Side-chain edits in a nanobody designed against a mycobacterial thioesterase

The target was a thioesterase from Mycobacterium ahvazicum, modelled with this sequence: MNVVHYLDFGSDAADALVRRIGVDETYRAKRRLGLFTAEHHLRYYSELIKDDTVDVYARVLQRSAKVVHLMSFTVDRHRQRLSGTLEIVLVHVDLVRRRPEAIPADIAAGLDEHIGSSSRLGWVAPICGAMGVRP

The starting nanobody, numbered sequentially along its chain, was: QVQLQESGGGLVQAGGSLRLSCVASGRTFSLRRFVWFRQAPGKERKFVAAIFRSRASYAESVKGRFTISRDNAKNTVHLQMNSLKPEDTAVYYCHSYSNSDPGDYWGKGTQVTVSS

This is the structural model for those sequences.
Amino acid sequence: MNVVHYLDFGSDAADALVRRIGVDETYRAKRRLGLFTAEHHLRYYSELIKDDTVDVYARVLQRSAKVVHLMSFTVDRHRQRLSGTLEIVLVHVDLVRRRPEAIPADIAAGLDEHIGSSSRLGWVAPICGAMGVRP
Amino acid sequence: QVQLQESGGGLVQAGGSLRLSCVASGRTFSLRRFVWFRQAPGKERKFVAAIFRSRASYAESVKGRFTISRDNAKNTVHLQMNSLKPEDTAVYYCHSYSNSDPGDYWGKGTQVTVSS
């Protein structure tokens, strides 16, 4: 499995998550707001064998007024183990002014619900420590 | 900059098929997201289908009947529309954006009319 596939898997899962929260093509077109990818950090834990089936999950780690910190997880279905992670920083932007813009209350509430769900998991996300909303 | 040109619209009987095309100009076609929207007379613009890389998504009203695809070599996105219904009558717009730049681009639209 090459690096492009891990990036694709992780990005697709993160995209699906933010779309479920309400940041989709209609949100972009009507509200003129969107999410801009600022950073990626990719980690590899185990090699996938050709024709392996994977499950890909995404979690919201934290957010600020304008930034979302996420992680997606690629899991080897056959061995039930983590194969890789993609850590992602997204910036919420005003598409007209082309500047960072505060996340609207409805989207923020959805993000916060997902942060609450993620914090109840039985393990800690393997963040790199150099990105996100951390001091 | 990106310019988008739709084609393939027309008049078709209910149950028929049409294939829309959207030809995009500019660099980074393979990195861009493409969306079909449609607008019926007197209605707001509605999401139809989207494609990013190899992943597609669809409005519930078109699932199983419409297929979005892309041809990176020709900088073209297609919307294959099967089992067309009068309710599908609308102007269909190609829309493109990227999470890596603020550009937000729309085509001029192509009319699809489905007669009963």

All structures and outcomes described here were computed, and they remain predictions that no measurement has tested.

The first design, Arg53Leu/Tyr97Leu, ranked far lower than the starting nanobody, which remained the running best. Arg53 in CDR2 had lain against target Asp8 and formed a salt bridge with it, while Tyr97 in CDR3 had hydrogen-bonded to target Glu25 and packed against Glu25 and Arg28. With the leucines in place, the model could not position the nanobody reliably. Leucine offers neither charge nor hydrogen bonding to such a polar surface, although the harm could not be divided between the edits.

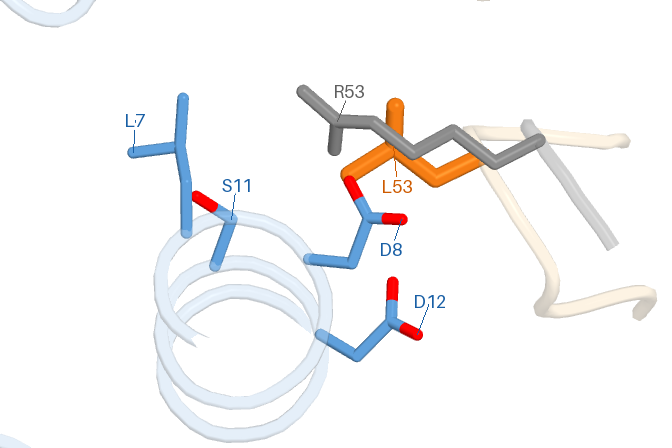
Arg53Leu near target Asp8 and Asp12, with the old side chain in gray, the new one in orange and the target's residues in blue. Each close-up shows one of several predicted models, with close polar atoms joined by dashes; the text goes by what most predictions agree on, which may be fewer bonds.

Ser98Asp, in CDR3, ranked about level with the running best and was not kept. The serine had only grazed target Arg28. An aspartate might in principle pair with that arginine, but it made no lasting contact with the target.

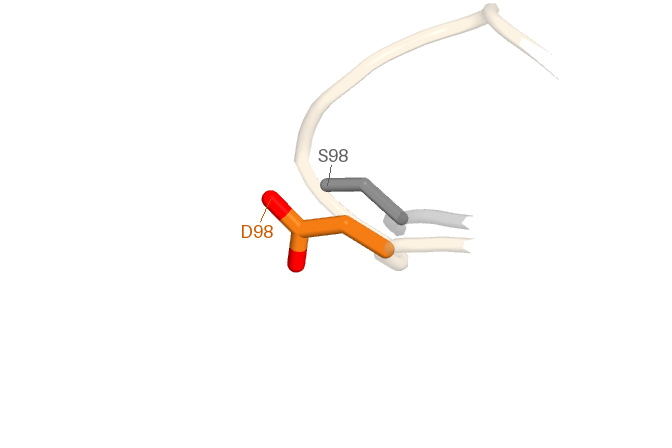
Ser98Asp, with no target residue close enough to be drawn.

The CDR2 edits Ala50Tyr/Ser57Phe left the ranking essentially unchanged and were set aside. Tyr50 packed against target Glu25, as the alanine had, and Phe57 rested on target Arg19 where the serine had formed a hydrogen bond. The rings seemed to be accommodated without offering a net advantage.

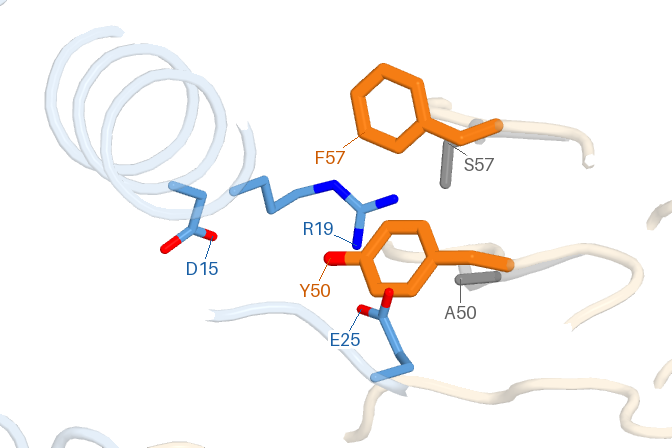
Ala50Tyr/Ser57Phe beside target Asp15, Arg19 and Glu25.

Ser98Ala was likewise comparable by the score and was not adopted. The alanine had no persistent partner on the target. Elsewhere, binder Asp104 settled against target Leu95, while binder Ser57 lost its hydrogen bond to target Arg19 and Tyr97 its packing on target Glu25. With serine, aspartate and alanine ranking alike, position 98 appeared to contribute little.

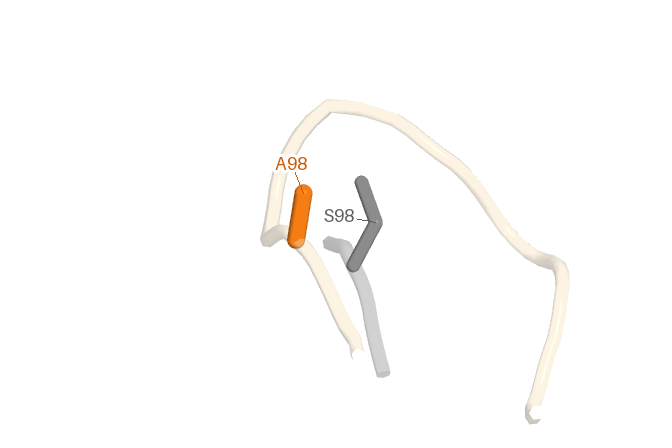
Ser98Ala, with no target residue within drawing range.

Ser30Arg/Pro102Met was superior by the score and became the running best. In CDR1, Ser30 had made no sustained contact, whereas the arginine formed a salt bridge with Asp8 on a target helix. In CDR3, methionine kept the proline's packing against target Arg98 and extended it to Val93, as a long, flexible, nonpolar side chain could. Binder Arg53 also gained a salt bridge with target Asp12. Either the added charge pairing or the wider packing may have accounted for the improvement.

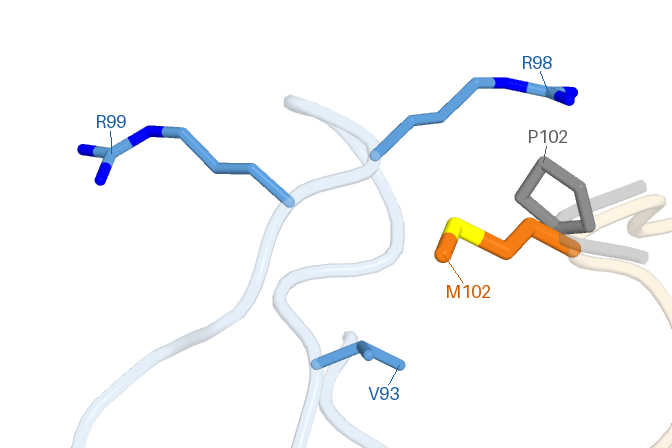
Pro102Met among target Val93, Arg98 and Arg99.

Leu31Glu/Asn99Asp ranked higher still and was carried forward. Position 31 in CDR1 had no stable contact before or after, and position 99 in CDR3 kept its backbone-to-backbone hydrogen bond with Thr37 on a target strand. Target Arg19 exchanged its hydrogen bond with binder Ser57 for one with Tyr97, and also came close to the like-charged binder Arg33. The contacts did not clearly explain the gain.

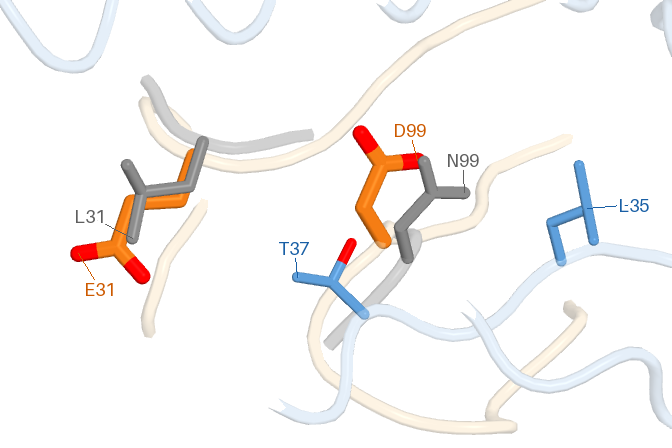
Asn99Asp/Leu31Glu, shown with target Leu35 and Thr37.

Asp101Glu, a single edit in CDR3, proved superior by the score and became the new running best. The glutamate only brushed target Phe36, as the aspartate had, but the neighbouring binder Met102 now packed against that ring. The longer side chain may have helped indirectly, by letting the loop seat its methionine more fully.

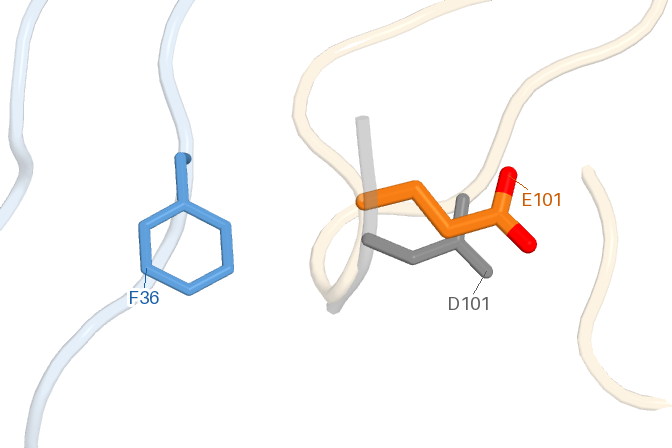
Asp101Glu next to target Phe36.

Arg55His/Tyr97Phe was inferior by the score and was dropped. In CDR2, a salt bridge from position 55 to target Asp12 gave way to a hydrogen bond from the mostly uncharged histidine. Phe97 still packed against target Arg28 but, lacking the hydroxyl, lost the hydrogen bonds to Arg19 and Glu25, along with the packing on Glu25. Both edits gave up polar interactions, so either could have been responsible.

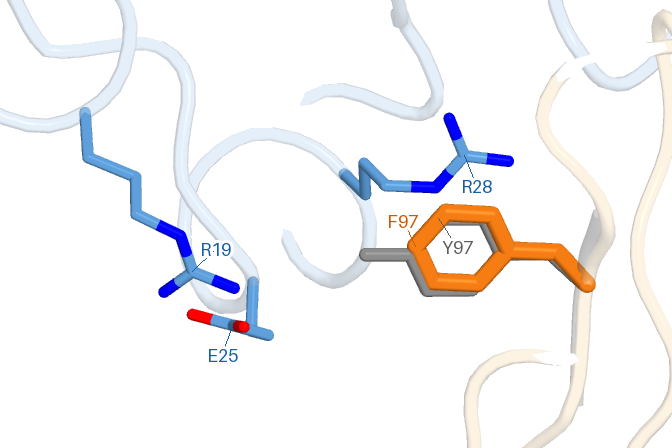
Tyr97Phe with target Arg19, Glu25 and Arg28.

Val35Arg/Ala50Pro ranked far lower than the running best. Val35 in CDR1 had packed against target Glu25. The arginine kept that packing and added a salt bridge, but it also approached the positive charge of target Arg19. Pro50 lost the alanine's faint contact with Glu25, binder Tyr97 lost its hydrogen bonds to Arg19 and Glu25, and binder Arg53 no longer paired with target Asp12. The arginine may have crowded the site, though proline could also have strained the CDR2 backbone.

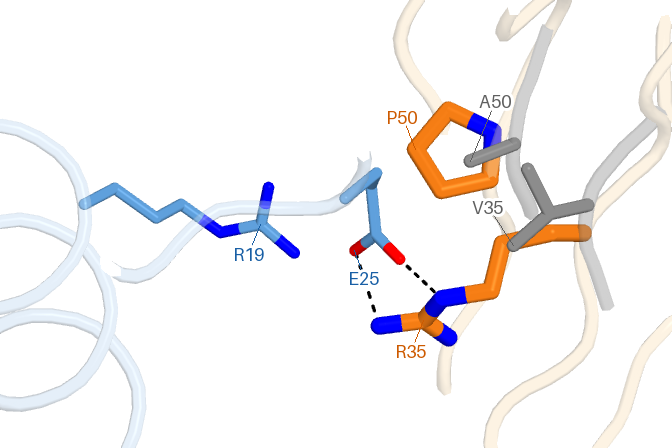
Val35Arg/Ala50Pro near target Arg19 and Glu25.

Val35Arg/Ser100Trp was also far inferior by the score. Arg35 again formed a salt bridge with target Glu25, and Tyr97 again lost its hydrogen bonds to target Arg19 and Glu25. In CDR3, Trp100 packed against target Thr37, where the serine had merely skimmed Phe36. Although Val35Arg was never tested alone, it was common to both large losses just described, suggesting that a long, charged side chain here disturbed more than its salt bridge repaid.

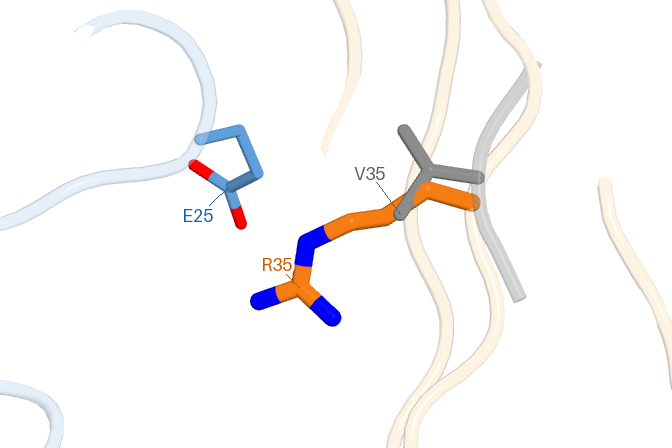
Val35Arg against target Glu25.

Tyr97Val/Ser100Tyr ranked about the same as the running best and did not replace it. Val97 retained only the packing on target Arg28, while Tyr100 lay against target Thr37. The surroundings adjusted: binder Arg55 paired with target Asp15, Ser57 regained its hydrogen bond to target Arg19, binder Arg33 was no longer close to that arginine, and a hydrogen bond involving the backbone joined framework Arg45 to target Lys30. Tyr97 was therefore not indispensable, perhaps because these changes and the new ring offset its removal.

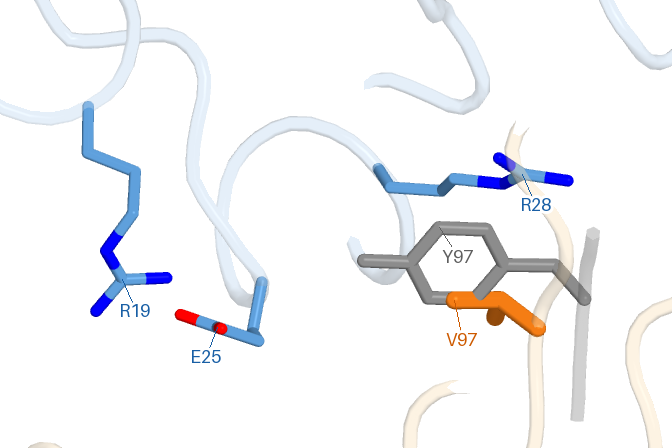
Tyr97Val with target Arg19, Glu25 and Arg28.

Arg53Ser ranked lower and was discarded. The arginine had packed against target Asp8 and formed salt bridges with Asp8 and Asp12, which lie about a helical turn apart, whereas serine held no contact. This lone edit showed that Arg53 mattered, probably because its reach and positive charge suited the acidic face of the helix. It also suggested that Arg53Leu had contributed to the first design's loss.

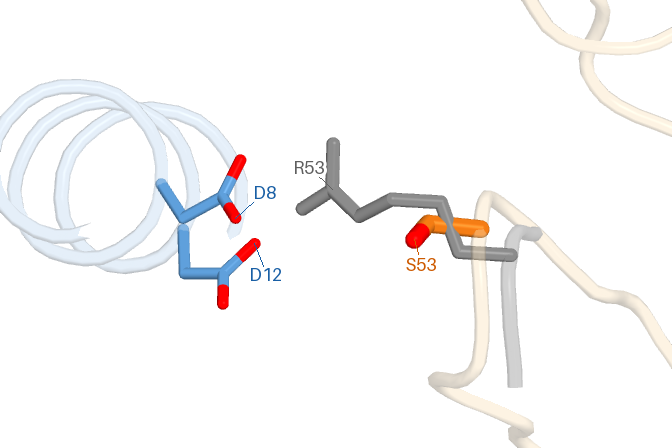
Arg53Ser opposite target Asp8 and Asp12.

Arg55Lys/Ser100Tyr was superior by the score and took over as the running best. Lys55 gave up the salt bridge with target Asp12 and found no regular partner, while Tyr100 packed against Thr37 and His40 on the target's strand surface. The salt bridge between binder Arg30 and target Asp8 reappeared, although binder Glu31 now sat near the same negative charge. The broad tyrosine ring was the more plausible source of the gain, but the edits were not separated.

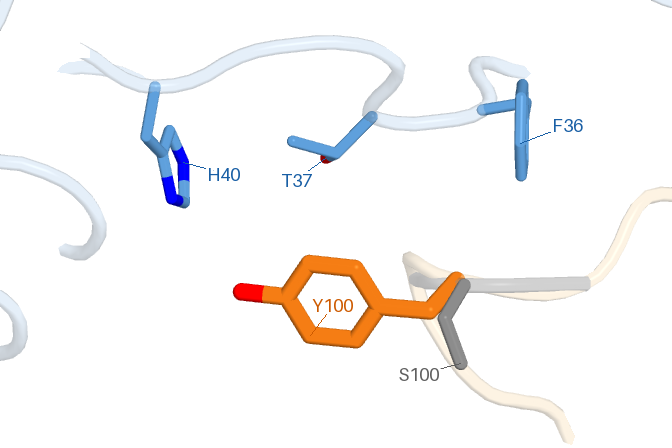
Ser100Tyr beside target Phe36, Thr37 and His40.

Asp99Asn/Tyr100Asn ranked lower and was not retained. The backbone hydrogen bond from position 99 to target Thr37 survived, but Asn100 made only glancing contact with target Phe36 and Thr37 and did not reach His40. Loss of the ring's packing was a likely cause, though removing the charge at position 99 may have contributed.

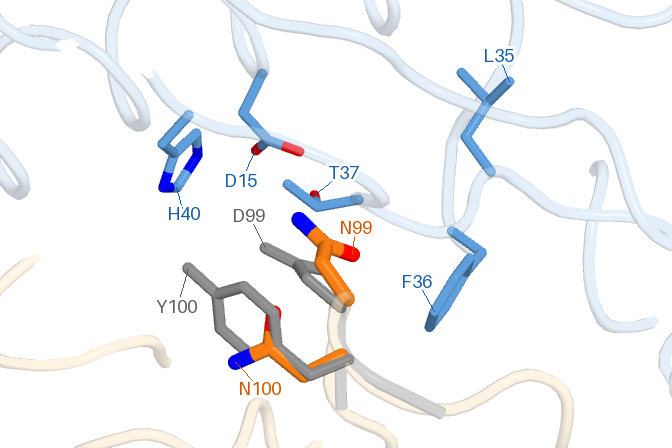
Asp99Asn/Tyr100Asn with target Leu35, Phe36, Thr37 and His40.

Arg33Gln/Tyr100Asn was likewise inferior by the score. In CDR1, Arg33 had formed a salt bridge with target Asp15 despite lying near Arg19. The glutamine instead hydrogen-bonded to target Glu25 and Arg28 and packed on Glu25. Binder Tyr97 traded its hydrogen bonds to Arg19 and Glu25 for one to the backbone of target Leu35, and Asn100 scarcely met target Phe36. Other changes, including a new hydrogen bond from binder Asp99 to target Thr37, evidently did not compensate. Because Tyr100Asn was also present, the cost of losing Arg33 remained uncertain.

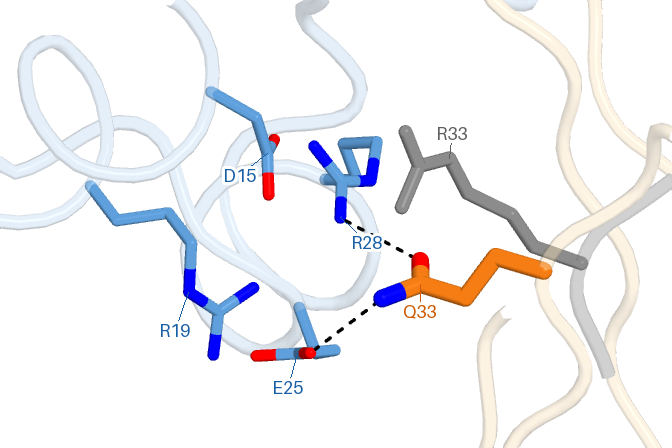
Arg33Gln among target Asp15, Arg19, Glu25 and Arg28.

Asp104Pro, in CDR3, ranked below the running best. The aspartate had formed a salt bridge with Arg32 in a target loop, and proline replaced this with packing against target Leu95. The nonpolar contact was apparently a poor exchange for the charge pair, and proline may also have constrained the binder's loop.

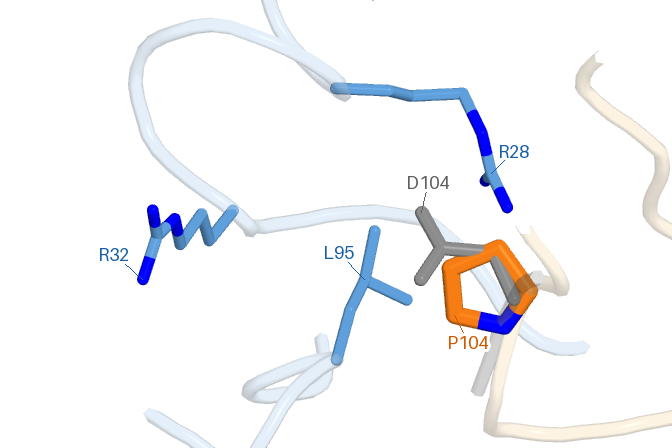
Asp104Pro near target Arg28, Arg32 and Leu95.

Tyr97His/Asp99Glu was inferior by the score and was not kept. His97 packed against target Arg28 but reproduced none of the tyrosine's contacts with Arg19 and Glu25. Glu99 kept the backbone pairing with target Thr37 and added further hydrogen bonding to it, while binder Arg30 lost its salt bridge with target Asp8. The shorter reach of histidine was a possible cause, but the edit at position 99 could not be excluded.

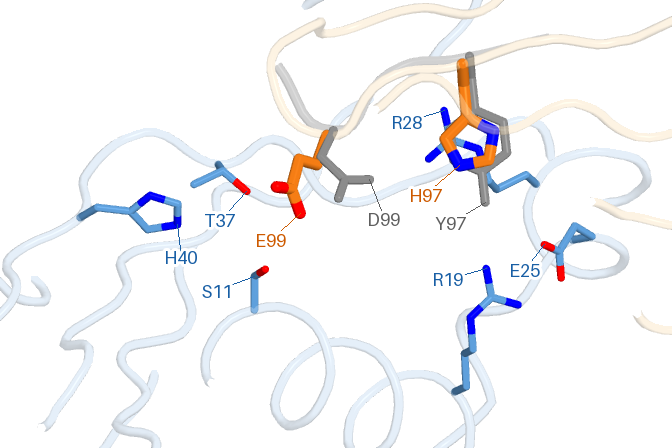
Asp99Glu/Tyr97His with target Arg19, Glu25, Arg28 and Thr37.

The best design overall carried Ser30Arg/Leu31Glu/Arg55Lys/Asn99Asp/Ser100Tyr/Asp101Glu/Pro102Met. It ranked far higher than the starting nanobody, and its interface was predicted with confidence. Its sequence was: QVQLQESGGGLVQAGGSLRLSCVASGRTFRERRFVWFRQAPGKERKFVAAIFRSKASYAESVKGRFTISRDNAKNTVHLQMNSLKPEDTAVYYCHSYSDYEMGDYWGKGTQVTVSS

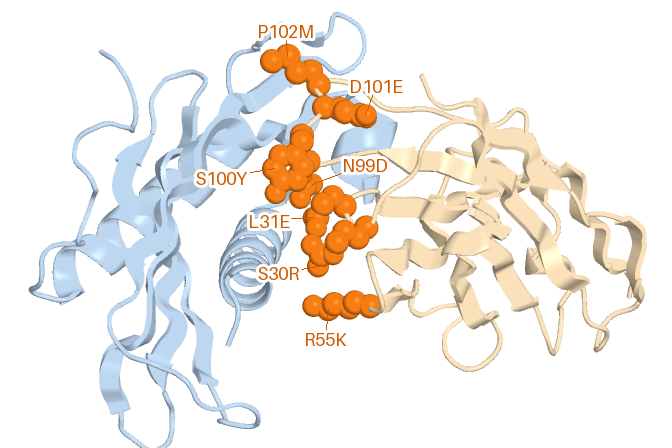
The whole final complex, with the target in pale blue, the binder in pale orange and the side chains that differ from the start as orange spheres.

Taken together, the predictions favored long, positive side chains facing the target's helical Asp8, Asp12 and Asp15. Binder Arg53 had the firmest support, with Arg30 and Arg33 alongside it, whereas a salt bridge from position 55 was dispensable. Acidic binder residues suited the target's basic ones, with Asp104 meeting Arg32 and framework Glu44 meeting Lys30. Around target Glu25, the preferred arrangement was a compact valine at binder position 35 and a tyrosine at 97, whose hydroxyl could reach both Glu25 and Arg19. The framework rings Phe37, Phe47 and Trp106 covered target Glu25 and Ala29, though they were never varied.

Along the target's strands, the predictions favored a backbone hydrogen bond from binder Asp99 to Thr37, a tyrosine at 100 against Thr37 and His40, and a methionine at 102 against Phe36, Val93 and Arg98, with glutamate beside it at 101. They argued against serine at 53 and proline at 104 and, from combined edits only, against leucine at 53, arginine at 35 and asparagine at 100. Replacing Tyr97 ranked level only when Tyr100 was introduced with it, and the edits tried at position 98 offered no predicted benefit.